# Fitting a nanobody to a DUF1330 domain

The site on this DUF1330 domain-containing protein from Gammaproteobacteria posed a mixed chemical problem. Its helices carried glutamates and other polar groups beside aromatic and aliphatic side chains, so a binder had to cover a greasy surface without stranding the neighbouring charges.

Target sequence: MNKGYWISQVSGIHNEKLFNEYFEATAPLVERGDYKLIIGGPVKKVLEGDEMVFSAVLEFDSIEKALSYYDNEDYQKALKIMGDDVKEVVVRNIVVVEG

Starting nanobody sequence: QVQLVETGGGLVQAGGSLRLSCAASGNTDGIYQMGWYRQAPGKQRELVAAIIFGVLINYADSVQGRFTISRDNAKNAVYLQMNSLTPEDTAVYFCNAYKYLRDGPKGAERYWGQGTQVTVSS

Here is the predicted structure of the unmutated complex.
């Protein structure tokens, strides 16, 4: 079936400690197979457009899973590490694309 | 398929320093995180420090400012410099790595070293 993808582009990290703790809290979710981390790391070069510092691509087994996963209880628990206002910690776009 | 080899543990007086080393070998492609955990008798294993994607560093609150993690990317090695040690730092220290997986049901797999004892006497 068609896979789904989260494409994440981070333009700024205001609180590295909380962002790192959030990212670490997602490790068990990846380990159990909720999604795969295909690409992740610091941006090497911006060819066009706004400055970005970090990017990630997550692969889900289906587009339906990719569309619904943001509301997953365990993911939301990890997200809450960054507090009620995520923009105080990280400025990013996350979009869903069908493969 | 990834082996982690730890060195540097031992006995040290309170206020002293130790440096732990861990080298990864085998199929190391896809390792995105390396770090150190510790486990004291009767306690759960806890994170001490980690390096994520070679650039993002996280420390446990209890070691912040006293411990320094660093990585040699060319050697797939990670180090933990431990300063101002106290008896509360006594534990078995484990090297840890996460490797992302492209195939199969899991998205990542976690690897552990054998552990090295650190004992801090008063």
């Amino acid at each position: 079936m068609n896979k789904g993808y989260w494409i994440s582009q981070v333009s700024g990290i205001h609180n590295e400690k909380l962002f790192n703790e959030y990212f670490e809290a997602t490790a068990p979710l990846v380990e159990r197979g909720d999604y795969k981390l295909i690409i992740g790391g610091p941006v090497k070069k911006v060819l066009e457009g706004d400055e970005m510092v970090f990017s990630a691509v997550l692969e889900f087994d289906s587009i339906e899973k990719a569309l619904s996963y943001y509301d997953n209880e365990d993911y939301q628990k990890a997200l809450k590490i960054m507090g009620d206002d995520v923009k105080e910690v990280v400025v990013r776009n996350i979009v869903v694309v069908e493969g | 398929q990834v082996q982690l080899v730890e060195t540097g543990g031992g006995l040290v007086q309170a206020g002293g320093s130790l440096r732990l080393s861990c080298a990864a070998s085998g199929n190391t492609d896809g390792i995105y995180q390396m770090g150190w955990y510790r486990q004291a008798p009767g306690k759960q294993r806890e994170l001490v420090a980690a390096i994520i994607f070679g650039v993002l560093i996280n420390y446990a609150d209890s070691v912040q400012g006293r411990f320094t993690i660093s990585r040699d990317n060319a050697k797939n090695a990670v180090y933990l410099q431990m300063n101002s040690l106290t008896p509360e730092d006594t534990a078995v220290y484990f090297c840890n790595a996460y490797k992302y997986l492209r195939d199969g049901p899991k998205g990542a797999e976690r690897y552990w070293g054998q552990g090295t004892q650190v004992t801090v006497s008063s």

All structures were computed, and every effect described came from a prediction model's assessment of the interface, not from measurement. Numbering is sequential along each chain, and replacements always refer to the nanobody.

In the starting design, which served as the first lead, the CDR2 loop set Phe53 against the target's Phe23, Leu37, Gly40, Gly41 and Phe54. CDR3 made backbone hydrogen bonds to target Val30 and Lys36, while framework Asp61 paired with target Lys17.

## The helix around target Asn20 and Glu24

Trial 1 combined N58R and Y98R and underperformed the start in silico by a wide margin. Asn58 had grazed target Lys17, Asn20, Glu21 and Glu24, and Tyr98 had rested on target Ala27. Although arginine can complement glutamate, the variant had no reliable predicted pose to explain the loss.

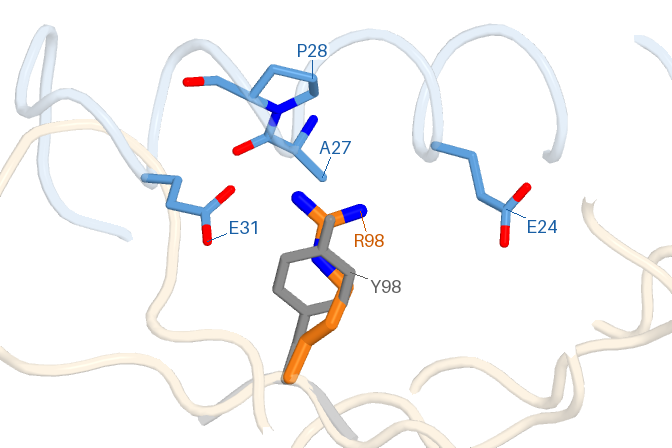
Y98R overlaid on the earlier pose near target Glu24, Ala27 and Glu31, with the old side chain gray, the new one orange and target residues blue. Only one of the repeated predictions is pictured each time, with dashes for its possible hydrogen bonds; the text goes by what most predictions agree on, which may be fewer bonds.

Trial 2, with I57T, N58R and Y98R, also fell far short of the start. Ile57 had hydrogen-bonded to target Asn20 through its backbone, as threonine could in principle, but adding this replacement to the arginines did not restore a credible complex.

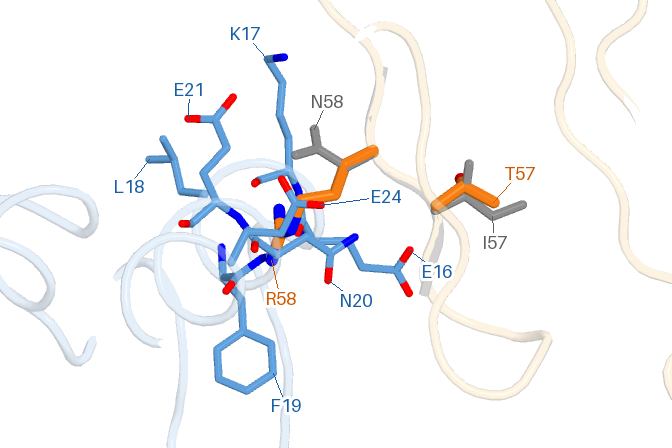
N58R and I57T overlaid on the earlier pose near target Lys17, Asn20 and Glu24.

## The patch around target Phe23 and its rim

In trial 3, F53V and L56Y underperformed heavily in silico, leaving the binding mode uncertain. Valine probably could not span the hydrophobic patch that Phe53 had covered. However, a bulkier ring in place of Leu56, which had brushed target Phe19, Asn20 and Phe54, may have contributed.

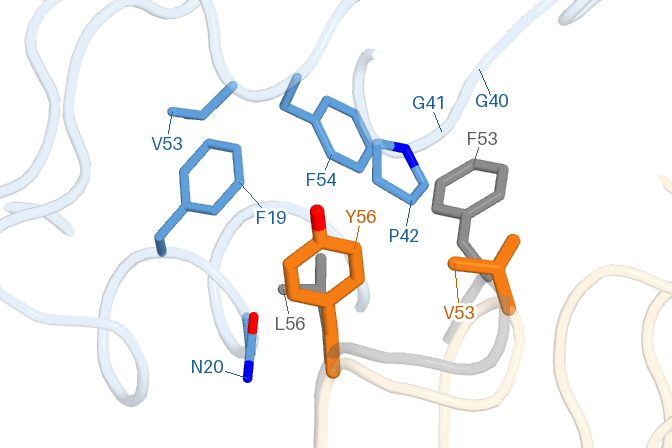
F53V and L56Y overlaid on the earlier pose near target Phe19, Gly41 and Phe54.

Trial 4 paired L56R with Y100I and greatly underperformed the current lead, with no dependable pose. Arginine brought charge toward the target's phenylalanines, a plausible cost, while isoleucine replaced a tyrosine that had only skimmed target Leu37.

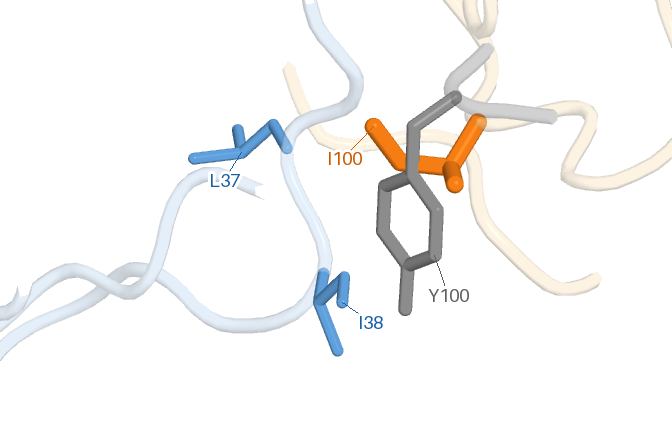
Y100I overlaid on the earlier pose beside target Leu37 and Ile38.

I52M, F53Y and G107D made up trial 5, which underperformed sharply in silico. Ile52 had lain against target Phe23 and Glu24, and Gly107 had bonded backbone to backbone with target Val30. No convincing complex emerged, and altered CDR2 packing or a charged side chain at that close backbone approach could have been responsible.

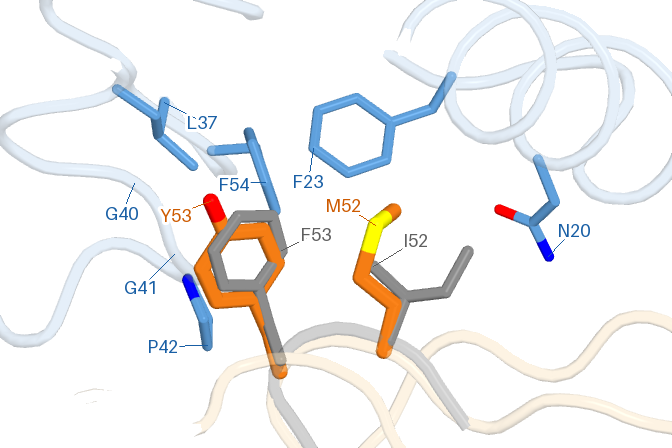
F53Y and I52M overlaid on the earlier pose near target Phe23, Leu37 and Phe54.

Trial 6 introduced L101N, D103N and G107S, and the underperformance was again large. Leu101 and Asp103 had scarcely reached target Lys36. The loop may have needed glycine's backbone freedom to meet target Val30, though the variant's placement was too uncertain to tell.

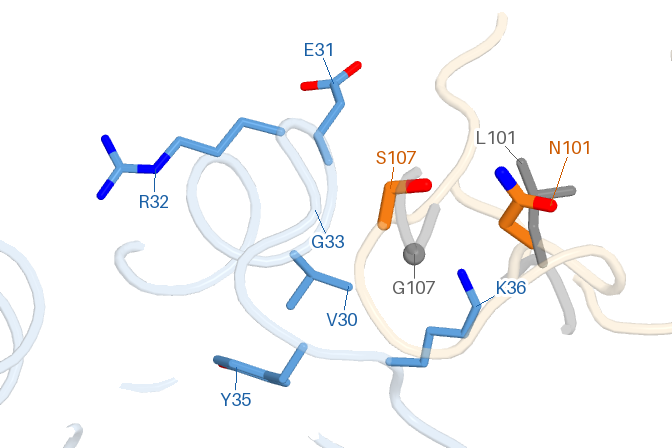
G107S and L101N overlaid on the earlier pose near target Val30 and Lys36.

With F53Y and R110Y, trial 7 underperformed severely in silico and lacked a trustworthy pose. The new hydroxyl at position 53 may have been costly to bury in the nonpolar patch. Replacing Arg110 also removed a positive charge at the edge of target Glu31.

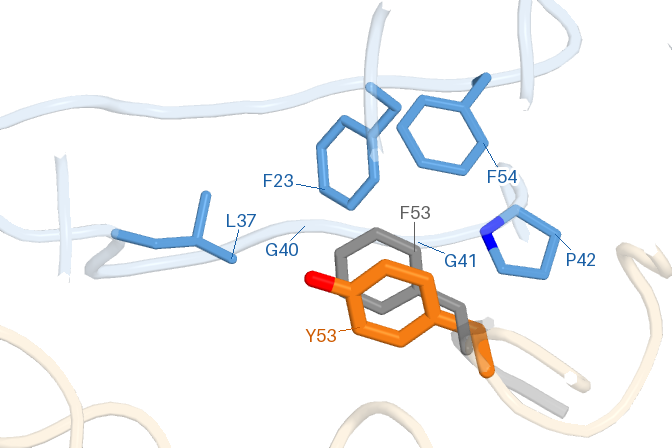
F53Y overlaid on the earlier pose among target Phe23, Leu37, Gly40 and Phe54.

## Between target Glu24 and Leu37

Trial 8 combined I57T, Y98R and Y100S and outperformed the start in silico by a wide margin. Where Tyr98 had leaned on target Ala27, Arg98 formed a salt bridge with target Glu24. Thr57 kept the backbone bond to target Asn20, and Ser100, like the tyrosine, only grazed target Leu37.

The charge pair probably helped, but I57T and Y98R had also appeared in trial 2, so their value apparently depended on context, perhaps on a smaller residue at position 100. All three replacements were carried forward in the current lead.

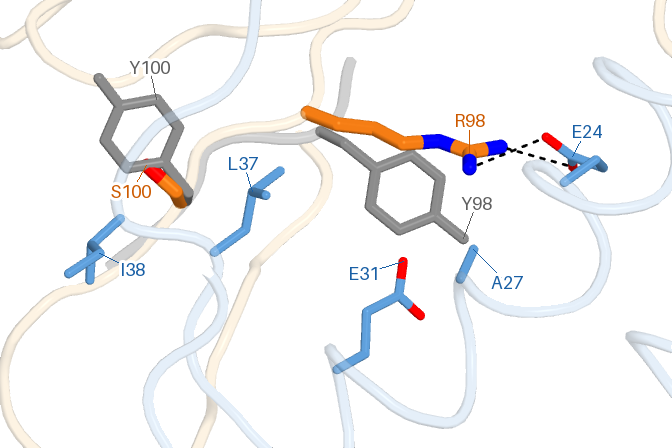
Y98R and Y100S with target Glu24, Ala27 and Leu37.

Trial 9 added I52T, F53E and R102A, and strongly underperformed this new lead, with no reliable pose. Ile52 had covered target Phe23, and Arg102 had lain along target Ile38. Glutamate in place of Phe53 probably suited the hydrophobic patch poorly, and the other replacements removed packing surface too.

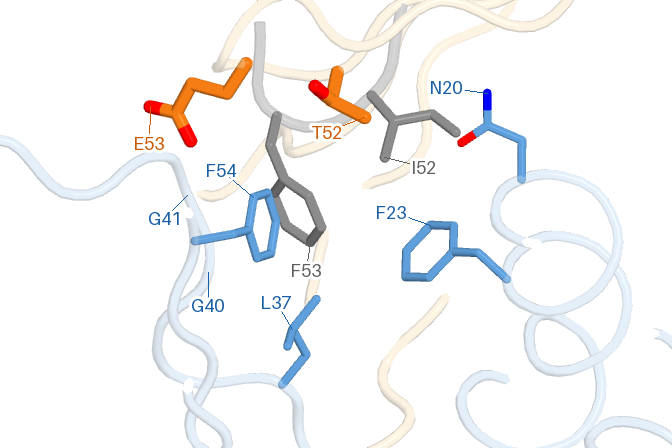
F53E and I52T overlaid on the earlier pose near target Phe23, Leu37 and Phe54.

In trial 10, Y32S, L56R and N58H underperformed markedly in silico. In the current lead, Tyr32 touched target Phe23 and Leu37, Leu56 nestled against target Phe19 and Phe54, and Asn58 met target Asn20. Losing a ring and charging a nonpolar contact might explain why the variant could not be placed with confidence.

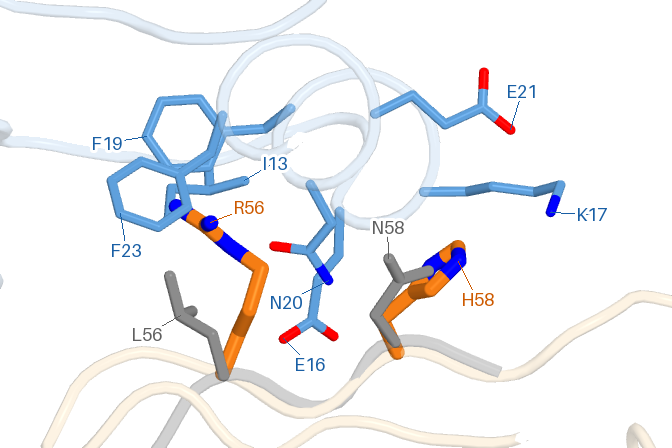
L56R and N58H overlaid on the earlier pose near target Glu16, Phe19 and Asn20.

Trial 11, carrying N58P and L101Y, fell far below the current lead. Pro58 still met target Asn20, and Tyr101 remained marginal at target Lys36. Hydrogen bonds even appeared from binder Tyr37 to target Glu24 and from binder Arg102 to the backbone of target Ile38. The contacts did not explain this result.

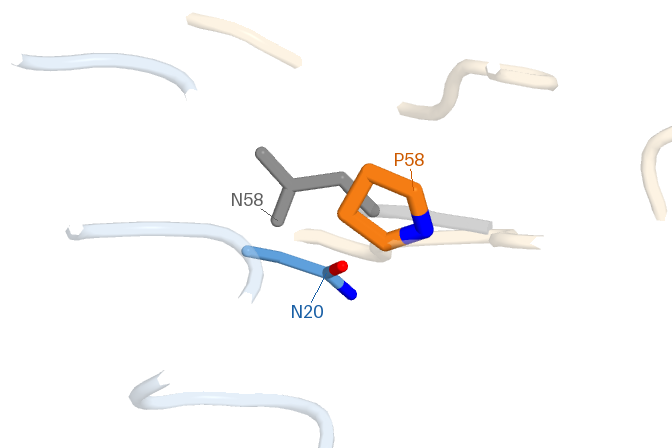
N58P beside target Asn20.

## Target Val30 and the neighbouring hydrophobic surface

I52L and G107F, in trial 12, underperformed greatly in silico and gave no convincing complex. Leucine shifted the branching of the side chain against target Phe23, while phenylalanine may have crowded the backbone bond that Gly107 had made with target Val30.

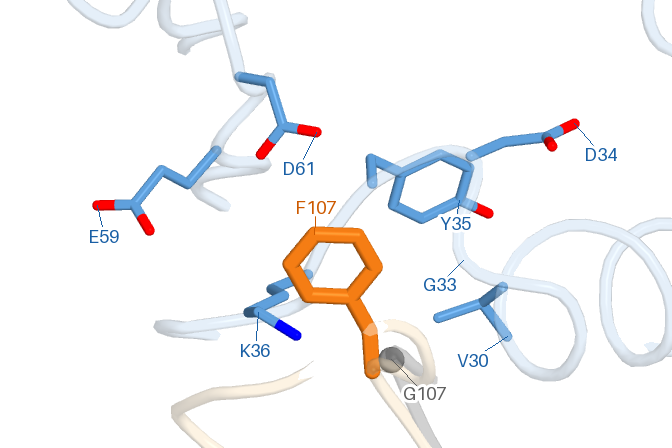
G107F overlaid on the earlier pose near target Val30, Tyr35 and Lys36.

Trial 13 brought Y32N and A108V together and underperformed by a large margin, its pose unresolved. Asparagine probably could not reproduce the ring's packing against target Phe23 and Leu37. Valine also added bulk where Ala108 had fitted against target Val30 and Glu31.

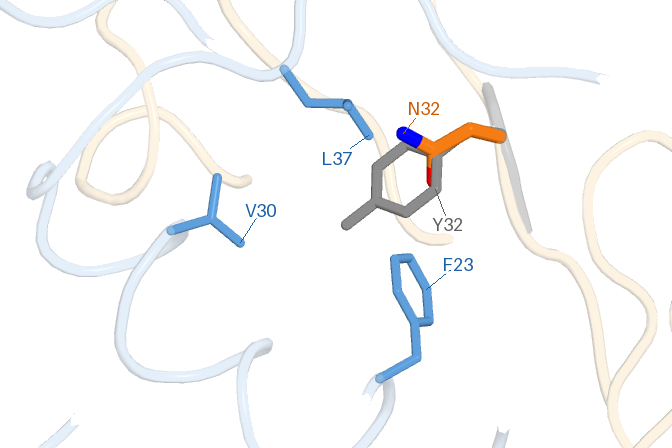
Y32N overlaid on the earlier pose near target Phe23, Val30 and Leu37.

For trial 14, Y32F, T57V and R110G produced a steep underperformance in silico and no dependable pose. Hydroxyls disappeared from positions 32 and 57, and glycine could not preserve the salt bridge that Arg110 made with target Glu31 in the current lead. Any of these losses could have mattered.

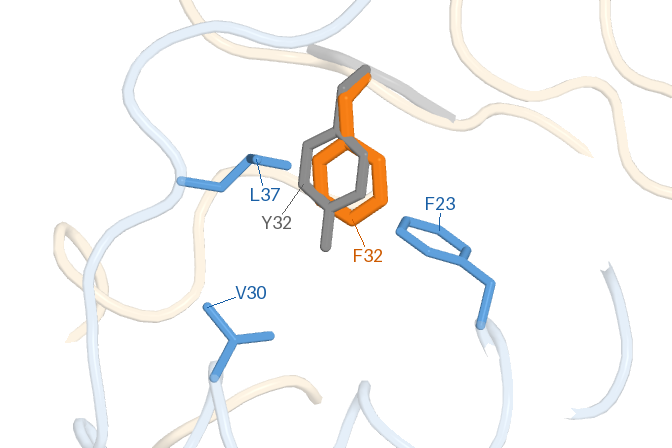
Y32F overlaid on the earlier pose beside target Phe23, Val30 and Leu37.

Trial 15 joined Y32F to D103K and G104M and likewise underperformed heavily, with uncertain placement. Lys103 might have repelled target Lys36, and methionine might have distorted the backbone through which Gly104 had bonded to that lysine. The role of the Tyr32 hydroxyl remained unsettled.

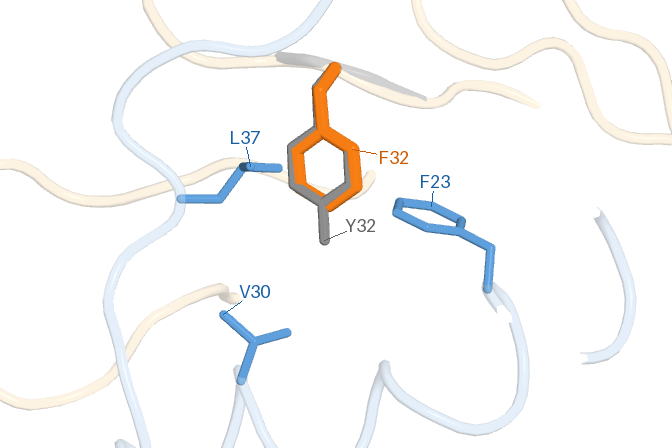
Y32F superimposed on the earlier pose with target Phe23, Val30 and Leu37.

## The acidic edge at target Glu24 and Glu31

Trial 16 paired N58R with K106R and outperformed the current lead in silico. Arg58 traded asparagine's contact with target Asn20 for packing and a salt bridge at target Glu24. Arg106 preserved lysine's contact with target Glu31 and its backbone bond to target Lys36, while binder Leu56 gained a contact with target Glu16.

The added charge pair was a plausible cause, though neither replacement was tested alone, and both were carried forward. This design differed from that of trial 2 only by Y100S and K106R, suggesting that one or both let the arginines at 58 and 98 be accommodated.

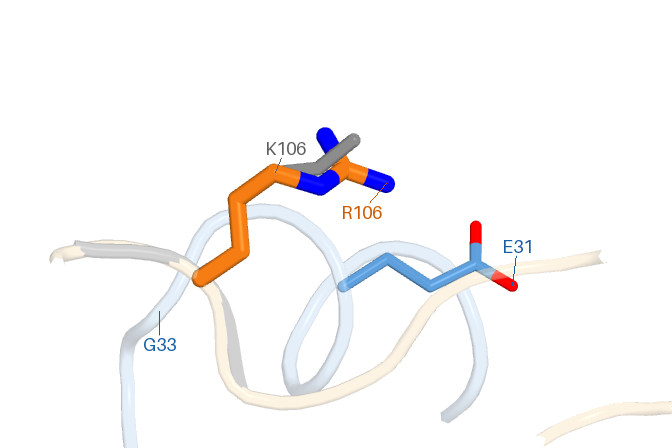
K106R beside target Glu31 and Gly33.

Trial 17 applied D103G, P105R and R110D, and substantially underperformed the updated lead, without a reliable pose. Asp103 and Pro105 had made only glancing contacts around target Lys36. Reversing the charge of Arg110, the partner of target Glu31, seemed the likeliest cost.

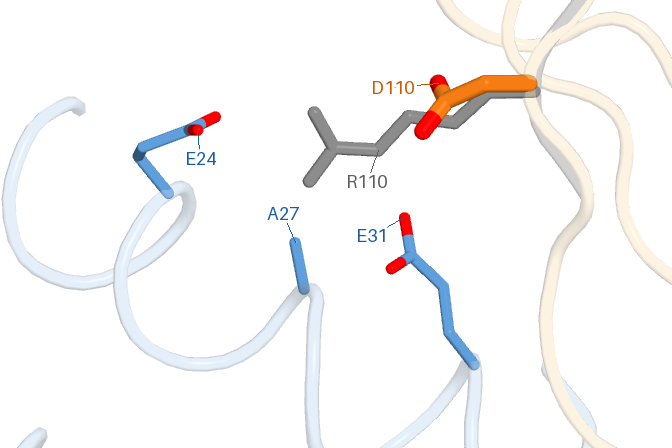
R110D overlaid on the earlier pose near target Glu24, Ala27 and Glu31.

L101V, P105L and A108T left trial 18 far behind the current lead, with no credible complex. Threonine may have been too large for the place Ala108 held against target Val30 and Glu31. Leu101 and Pro105 had hardly touched the target, but could have shaped the loop.

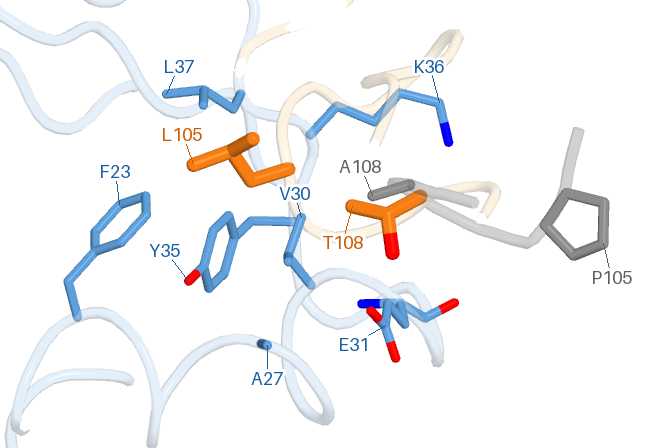
P105L and A108T overlaid on the earlier pose near target Val30, Glu31 and Lys36.

In trial 19, R98V, R106D and R110Y underperformed severely in silico, and the pose was again uncertain. The arginines bridging from CDR3 to target Glu24 and Glu31 were gone, and Asp106 put an acid near the latter. Lost charge complementarity was a reasonable explanation.

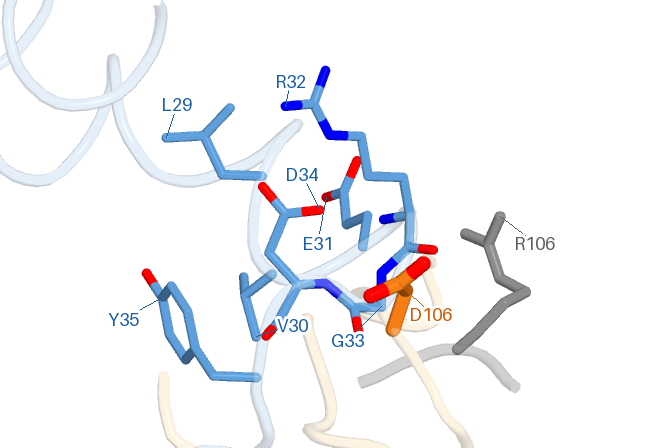
R106D overlaid on the earlier pose near target Glu31, Arg32 and Asp34.

## The whole interface

The best design came from trial 16. It carried I57T, N58R, Y98R, Y100S and K106R, and far outperformed the start in silico.

Final nanobody sequence: QVQLVETGGGLVQAGGSLRLSCAASGNTDGIYQMGWYRQAPGKQRELVAAIIFGVLTRYADSVQGRFTISRDNAKNAVYLQMNSLTPEDTAVYFCNARKSLRDGPRGAERYWGQGTQVTVSS

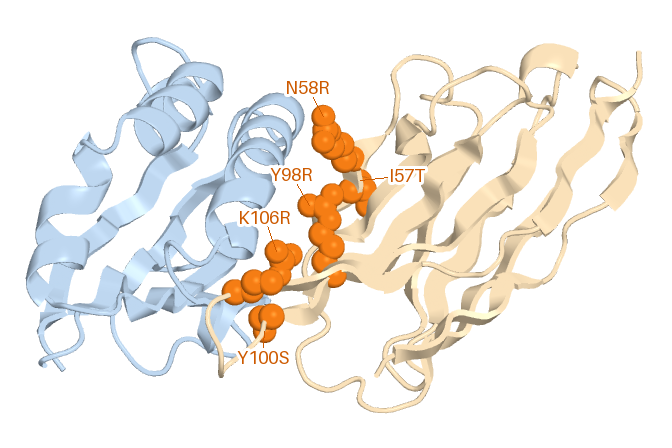
The final complex, with the target pale blue, the binder pale orange and side chains that differ from the start as orange spheres.

The predictions favored a hydrophobic centre on the binder: Phe53 across the target's Phe23, Leu37 and Phe54 patch, supported by aromatic Tyr32 and aliphatic Ile52 and Leu56. Around it they favored complementary charges, with Arg58 and Arg98 at target Glu24, Arg110 at target Glu31 and the unvaried Asp61 at target Lys17. Arginines at 58 and 98 appeared in improved designs only alongside Thr57 and Ser100. In CDR3, Gly104, Arg106 and Gly107 supplied backbone bonds to target Lys36 and Val30, with small Ala108 beside them.

The predictions disfavored variants that shrank or added polarity to Phe53, replaced Tyr32, charged Leu56, enlarged the small CDR3 residues or removed positive charge facing the target's glutamates. Because every trial combined replacements, these preferences remained inferences about predicted binding.